# Designing a minibinder against a Lachnospiraceae response regulator

The target is a response regulator from Lachnospiraceae, or possibly one domain of it.

Target sequence: MYKIMIIDDNHISVDGICHNIDWSDLNAEVACKAYDGQQALDYLQNNMVDLIISDIEMPQLDGLSLAQNALKINSSIKIILISAFDKFEYAKQAIRLGAFDYIEKPLDYSYLKKIIRNALSMLNKEQRNLEILKQSRPIMIDNLL

The site spans two helical stretches and the strand and loops beside them, mixing aromatic, aliphatic and charged side chains. A 63-residue minibinder meets it mainly through its own helices 2 and 3.

Starting binder: MKSKLDELEEKIDKEIEEEKDERKREDLKKLKEVFLRRKAILEDGDKKFIRLIKEVMEEIKKS

Modelled complex:
């Protein structure tokens, strides 16, 4: 079951994503709802997360900085970043840091669910590919590279 | 007859080929990856996404 983190300083936005997506259909659960970037980062230090859905514009630690730090902790995490409108410099930075997708508000939850499914499908493919490599010849050096 | 998404893909490919700055070329390649992931679930009429990709491409070129 995939673990999802949702971050936005607006509680209504977090609840909207949480309640309007059928997570069981995605074989997923919302493991964390966070309302600032530092709260989210603290959770990531001790807990595994497969996908982060974060607003960019947040006080103190913004979503771009959060995404960069999350990827340092675990480079396999999929990141979806959300912005309010015509913030193309933010979109460029999101692309540069390796976000899976970048979305402008207002959110279409049916469309967001499709994007989430794509991200989890890619994560699943990456995990299967890693398992195939381990099966080919489990020698002492494959985990050191 | 080409779709607007097919035309945009060709434009991205042309920009990658013509871009001489390695950092900008890598940013354009990352933009293409995001575009392709969305193209798989988009209908051709998603004008907001098409505009977003075009504008980000321009931001990369300016940097």

All structures here are computer models, and every effect on binding is predicted from them rather than measured. Each trial is compared with the reference, the best design up to that point. Residues numbered up to 63 below are the binder's, and higher numbers are the target's.

## The contact faces of helices 2 and 3

What does p.Arg37Trp do, given that Arg37 hydrogen-bonds to the target's Phe100 backbone, rests against Phe100 and Met122, and makes a backbone hydrogen bond to Asn118?

Computed binding goes down sharply, and the binder can no longer be placed reliably. The rigid indole probably cannot reproduce arginine's reach and hydrogen bonding.

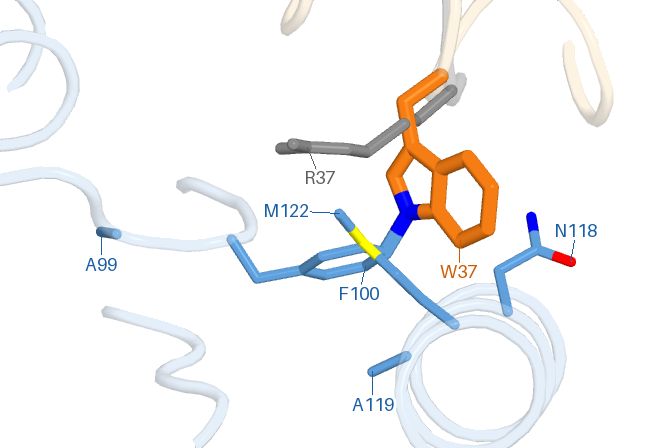
The p.Arg37Trp site, with the old side chain gray, the new one orange, and target residues including Phe100, Asn118 and Met122 blue. Dashes in these pictures mark polar contacts in a single prediction; a bond that most other predictions lack is treated as absent in the text.

Lys30 lies against the target's Ile95 and Arg96 and hydrogen-bonds to the Arg96 backbone. What follows from p.Lys30Glu?

The predicted effect is strongly negative, with no dependable binding arrangement. Glutamate cannot donate a hydrogen bond to a backbone carbonyl, which may outweigh any attraction to Arg96.

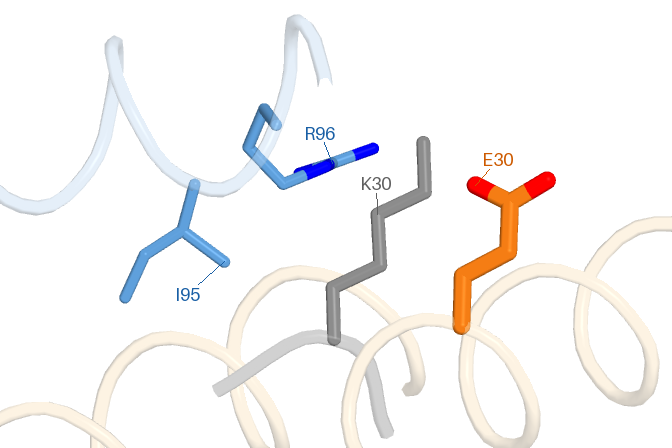
The change p.Lys30Glu beside target Ile95 and Arg96.

How does p.Leu52Ile fare, where leucine sits against the target's Phe88 and Tyr102?

The variant is a poorer predicted binder. Ile52 touches Glu104 instead of the two rings, suggesting that a side chain branched nearer the backbone fits this aromatic patch less well.

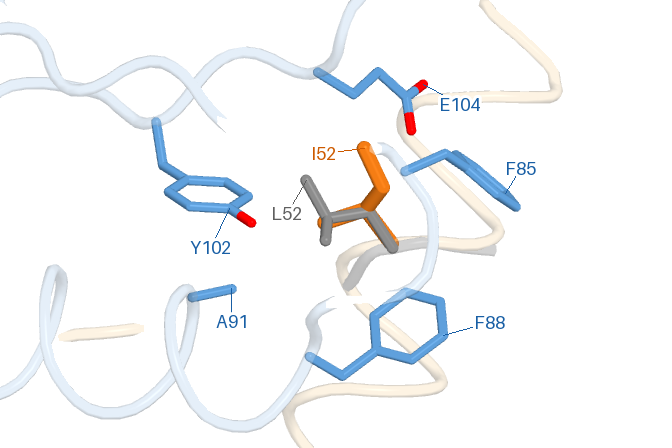
The change p.Leu52Ile among target Phe88, Tyr102 and Glu104.

Val34 touches the target's Asp101. What happens with p.Val34Ile?

Computed binding stays about the same, and the reference keeps valine. Ile34 reaches Ile95 as well as Asp101, but Asp27 and Lys30 lose their packing against Arg96, as does Val56 against Ala91. The gain and losses may cancel.

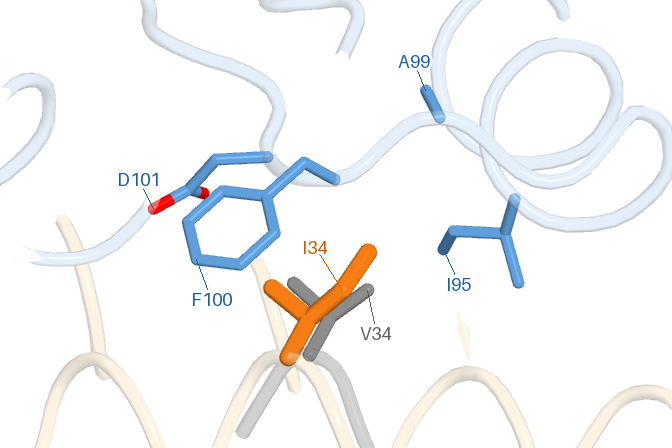
The change p.Val34Ile near target Ile95 and Asp101.

## The chain ends and the surroundings of Arg37

The terminal Ser63 only grazes the target's Lys92 and Arg96. What is the effect of p.Ser63Ala?

It is predicted to weaken binding greatly, and the binder's placement becomes uncertain. Serine's faint contacts do not explain so large an effect.

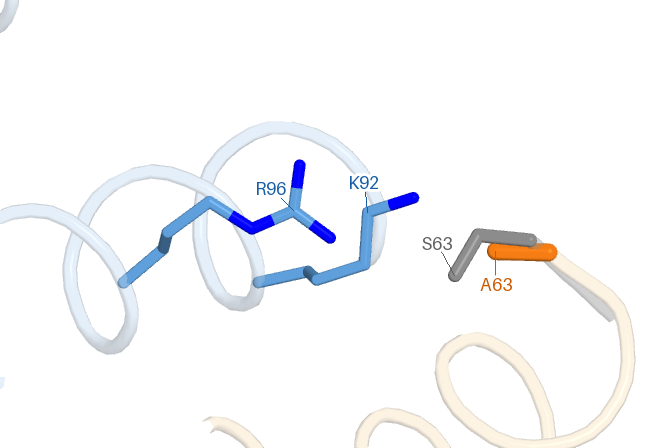
The p.Ser63Ala variant overlaid on the reference pose, near target Lys92 and Arg96.

What does p.Arg37Lys do at the position that engages the target's Phe100, Asn118 and Met122?

This is a much poorer predicted binder, without a trustworthy docked position. Positive charge alone appears insufficient, so arginine's length and flat, hydrogen-bonding guanidinium group may be what count.

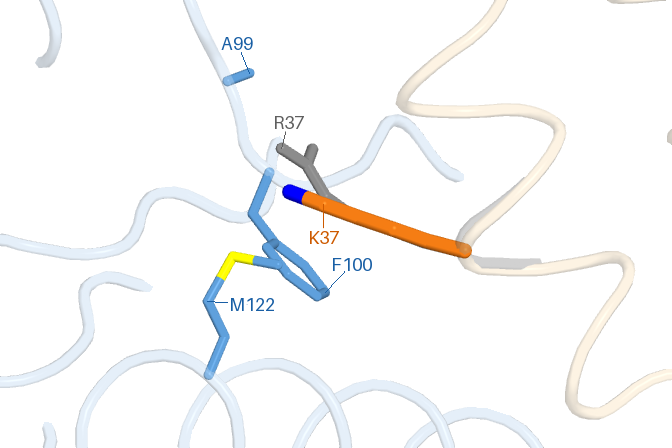
The p.Arg37Lys variant overlaid on the reference pose, by target Ala99, Phe100 and Met122.

Glu7, in helix 1, has no consistent contact with the target. How does p.Glu7Lys compare?

The predicted effect is roughly neutral, and the change is not kept. Lys7 also stays clear of the target, which probably explains why the charge reversal matters little.

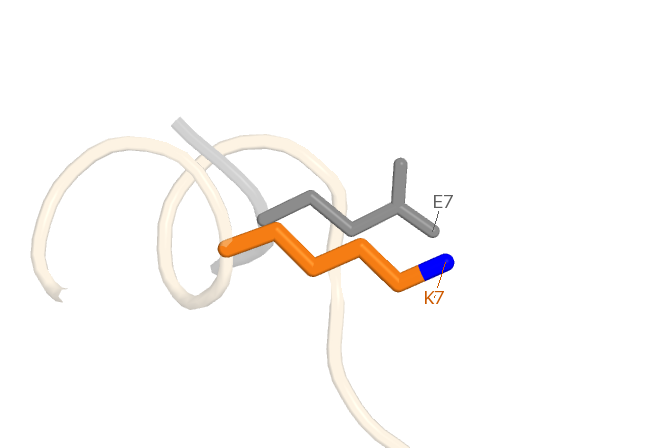
The change p.Glu7Lys, with no target residue near enough to show.

What comes of combining p.Arg37Ser, p.Glu55Gln and p.Ile60Met, when Arg37 meets the target's Phe100, Asn118 and Met122, Glu55 meets Phe88, and Ile60 meets Lys92?

Computed binding goes down steeply, and no reliable complex emerges. Losing Arg37 is a plausible cause given the single changes there, but the three effects cannot be separated.

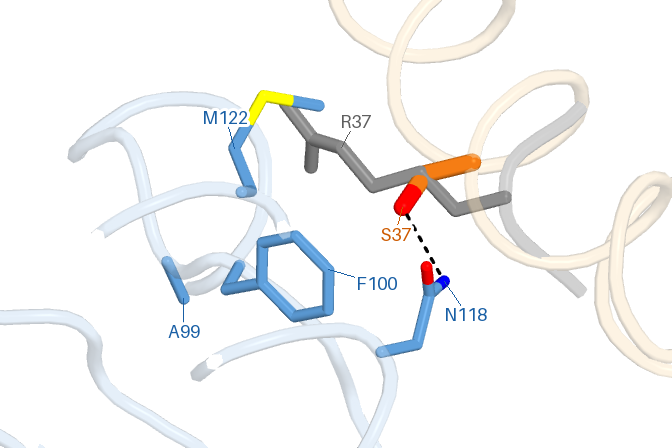
The p.Arg37Ser part of the trial, near target Phe100, Asn118 and Met122.

Next to Arg37 and its Phe100 contact, Arg38 forms a salt bridge with the target's Asp101, hydrogen-bonds to Tyr111 and the Tyr102 backbone, and touches Ile115. Leu42 leans on Tyr111. How do p.Arg37Phe, p.Arg38Asn and p.Leu42Ala fare together?

Their predicted effect is strongly negative, leaving the binding geometry unresolved. The set probably dismantles a polar network and removes nonpolar cover from Tyr111, though no one change can be blamed.

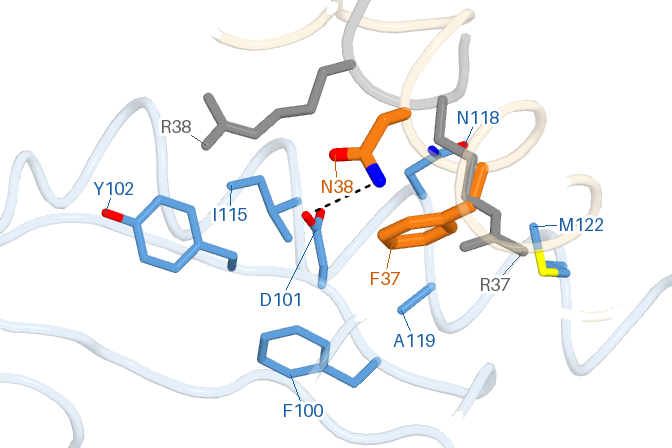
The changes p.Arg37Phe and p.Arg38Asn near target Phe100, Asp101, Tyr102 and Ile115.

## Along the target's helices

Glu59 rests against the target's Phe88 and Lys92, close to Glu89. What does p.Glu59Ala do?

The variant is a better predicted binder and becomes the reference. Ala59 merely brushes Lys92, so the gain likely comes from removing repulsion with Glu89, even at the cost of some packing.

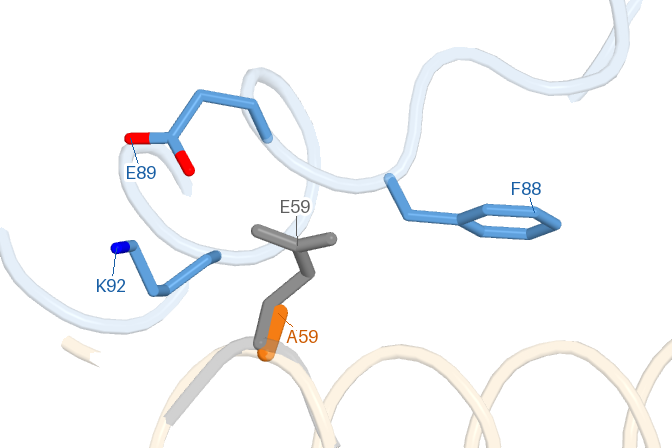
The change p.Glu59Ala beside target Phe88, Glu89 and Lys92.

Leu31 makes a nonpolar contact with the target's Ile95. What follows from p.Leu31Phe?

Computed binding falls far below that of the reference, and the model cannot settle on a placement. The ring may be too bulky for a space that suits leucine.

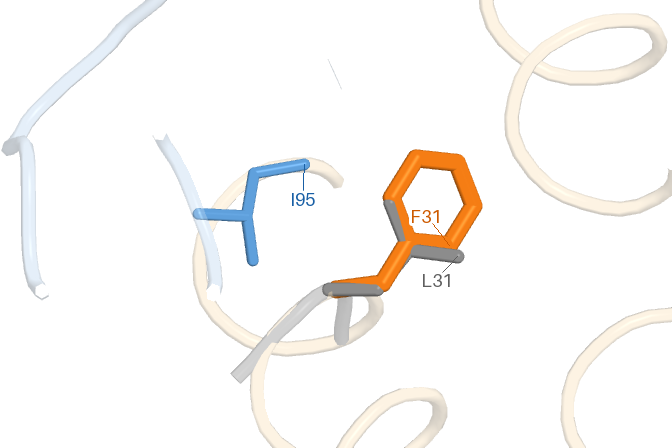
The change p.Leu31Phe next to target Ile95.

Asp27 forms a salt bridge with the target's Arg96, Lys30 bonds to that residue's backbone, and Ile41 lies against Lys114, Ile115 and Asn118. What happens with p.Asp27Trp, p.Lys30Asp and p.Ile41Phe?

Together they are predicted to weaken binding severely, with no well-defined interface. Lost polar bonds to Arg96 and crowding by the new rings could each contribute.

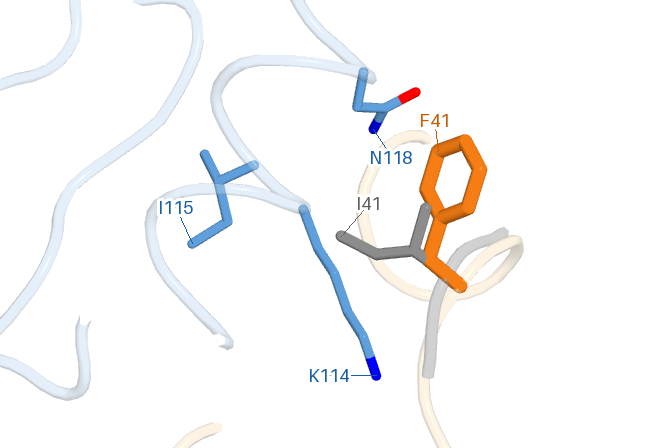
The change p.Ile41Phe, overlaid on the reference pose, by target Lys114, Ile115 and Asn118.

How does p.Lys30Tyr fare, where lysine runs alongside the target's Ile95 and Arg96?

The predicted effect is strongly negative, and the binder's orientation is uncertain. As with glutamate, the likely loss is a flexible chain whose amine reaches the Arg96 backbone.

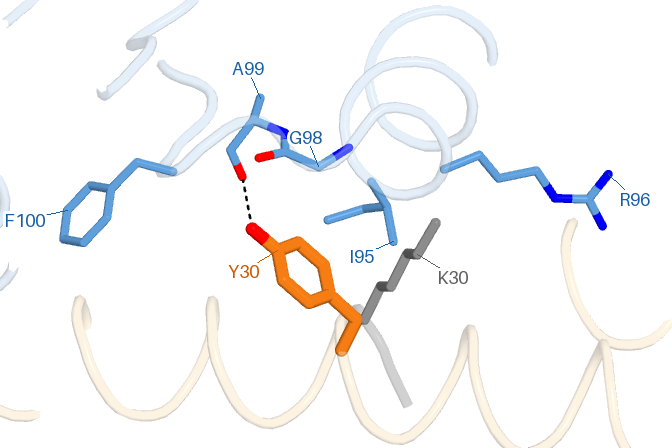
The change p.Lys30Tyr near target Ile95, Arg96 and Phe100.

Arg38 links the target's Asp101, Tyr102 and Tyr111, while Lys48 only skims Glu104 and Ser63 skims Lys92 and Arg96. What results from p.Arg38Lys, p.Lys48Glu and p.Ser63Gly?

The combination is a far poorer predicted binder that cannot be docked with confidence. Lysine may not sustain arginine's hydrogen bonds, but Glu48 could also repel Glu104, and position 63 is sensitive on its own.

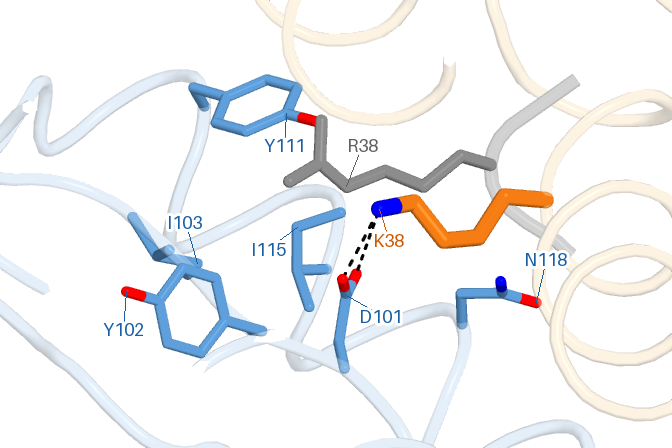
The p.Arg38Lys part of the trial, among target Asp101, Tyr102 and Tyr111.

## Around the target's Phe88 and Tyr111

Arg51 makes a salt bridge with the target's Asp86 and lies against Phe88. What does p.Arg51Glu do?

Computed binding goes down markedly. Glu51 holds no lasting target contact, Arg38 loses its packing against Asp101, and Arg23 is no longer close to Arg96. Turning attraction to Asp86 into repulsion is the likely cause.

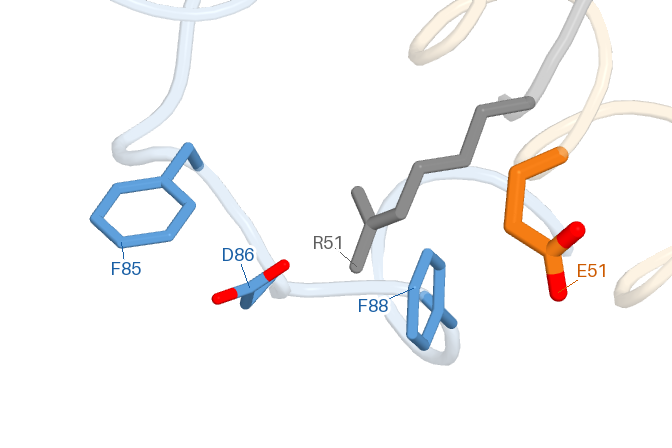
The change p.Arg51Glu beside target Phe85, Asp86 and Phe88.

Glu55 also rests on the target's Phe88. What is the effect of p.Glu55Gly?

The predicted effect is positive, and Gly55 joins Ala59 in the reference. Glycine hardly reaches Phe88, but Ala59 now sits against Lys92. Although glycine usually destabilizes helices, removing this side chain may let helix 3 settle closer.

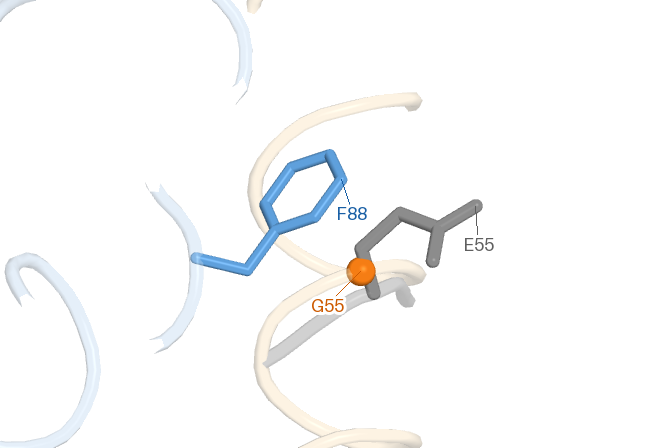
The change p.Glu55Gly next to target Phe88.

How do p.Glu15Ala, p.Leu42Ile and p.Lys62Asn fare, when Leu42 touches the target's Tyr111 and the other two residues have no persistent target contact?

They are predicted to strengthen binding, and all three are carried forward. Ile42 still meets Tyr111, Ala15 and Asn62 stay off the interface, and Arg38 loses its packing against Asp101 while keeping the salt bridge. These contacts do not explain the gain, and no single change can take the credit.

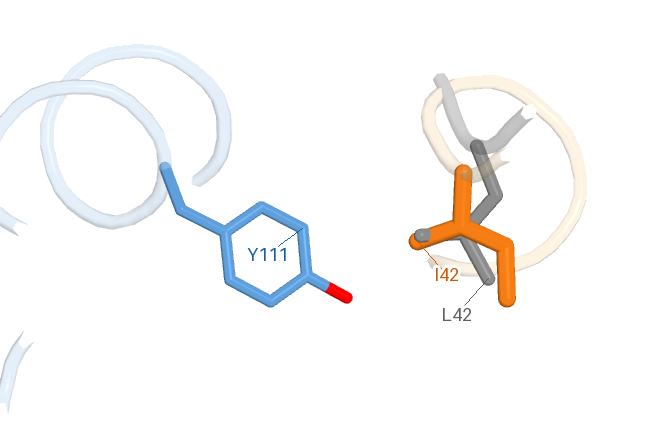
The p.Leu42Ile part of the trial, beside target Tyr111.

## The whole interface

The best design carries p.Glu15Ala, p.Leu42Ile, p.Glu55Gly, p.Glu59Ala and p.Lys62Asn. It is a far better predicted binder than the start, with a confidently modelled interface.

Final binder: MKSKLDELEEKIDKAIEEEKDERKREDLKKLKEVFLRRKAIIEDGDKKFIRLIKGVMEAIKNS

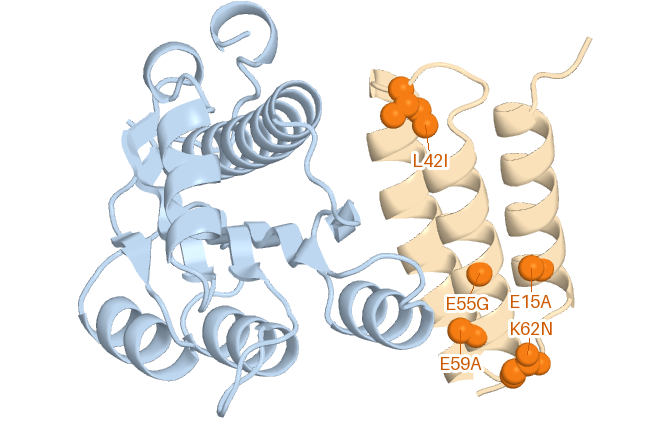
The final complex, with the target pale blue, the binder pale orange, and side chains that differ from the start as orange spheres.

On helix 2, the predictions favor long, positively charged hydrogen-bond donors: Lys30 for the target's Arg96 backbone and Arg37 for the Phe100 backbone. Arg38 at Asp101 and Asp27 at Arg96 also look worth keeping, though neither is changed alone. Aliphatic side chains supply nonpolar contact, with Leu31 at Ile95, Ile41 at Ile115 and Ile42 at Tyr111, while position 34 accepts valine or isoleucine.

On helix 3, they favor Arg51 opposite the target's Asp86, Leu52 against Phe88 and Tyr102, and small, uncharged residues at 55 and 59. They argue against acids at 30, 51 or 59, aromatic rings at 30, 31 or 37, and even such mild-looking swaps as lysine at 37, isoleucine at 52 or alanine at 63.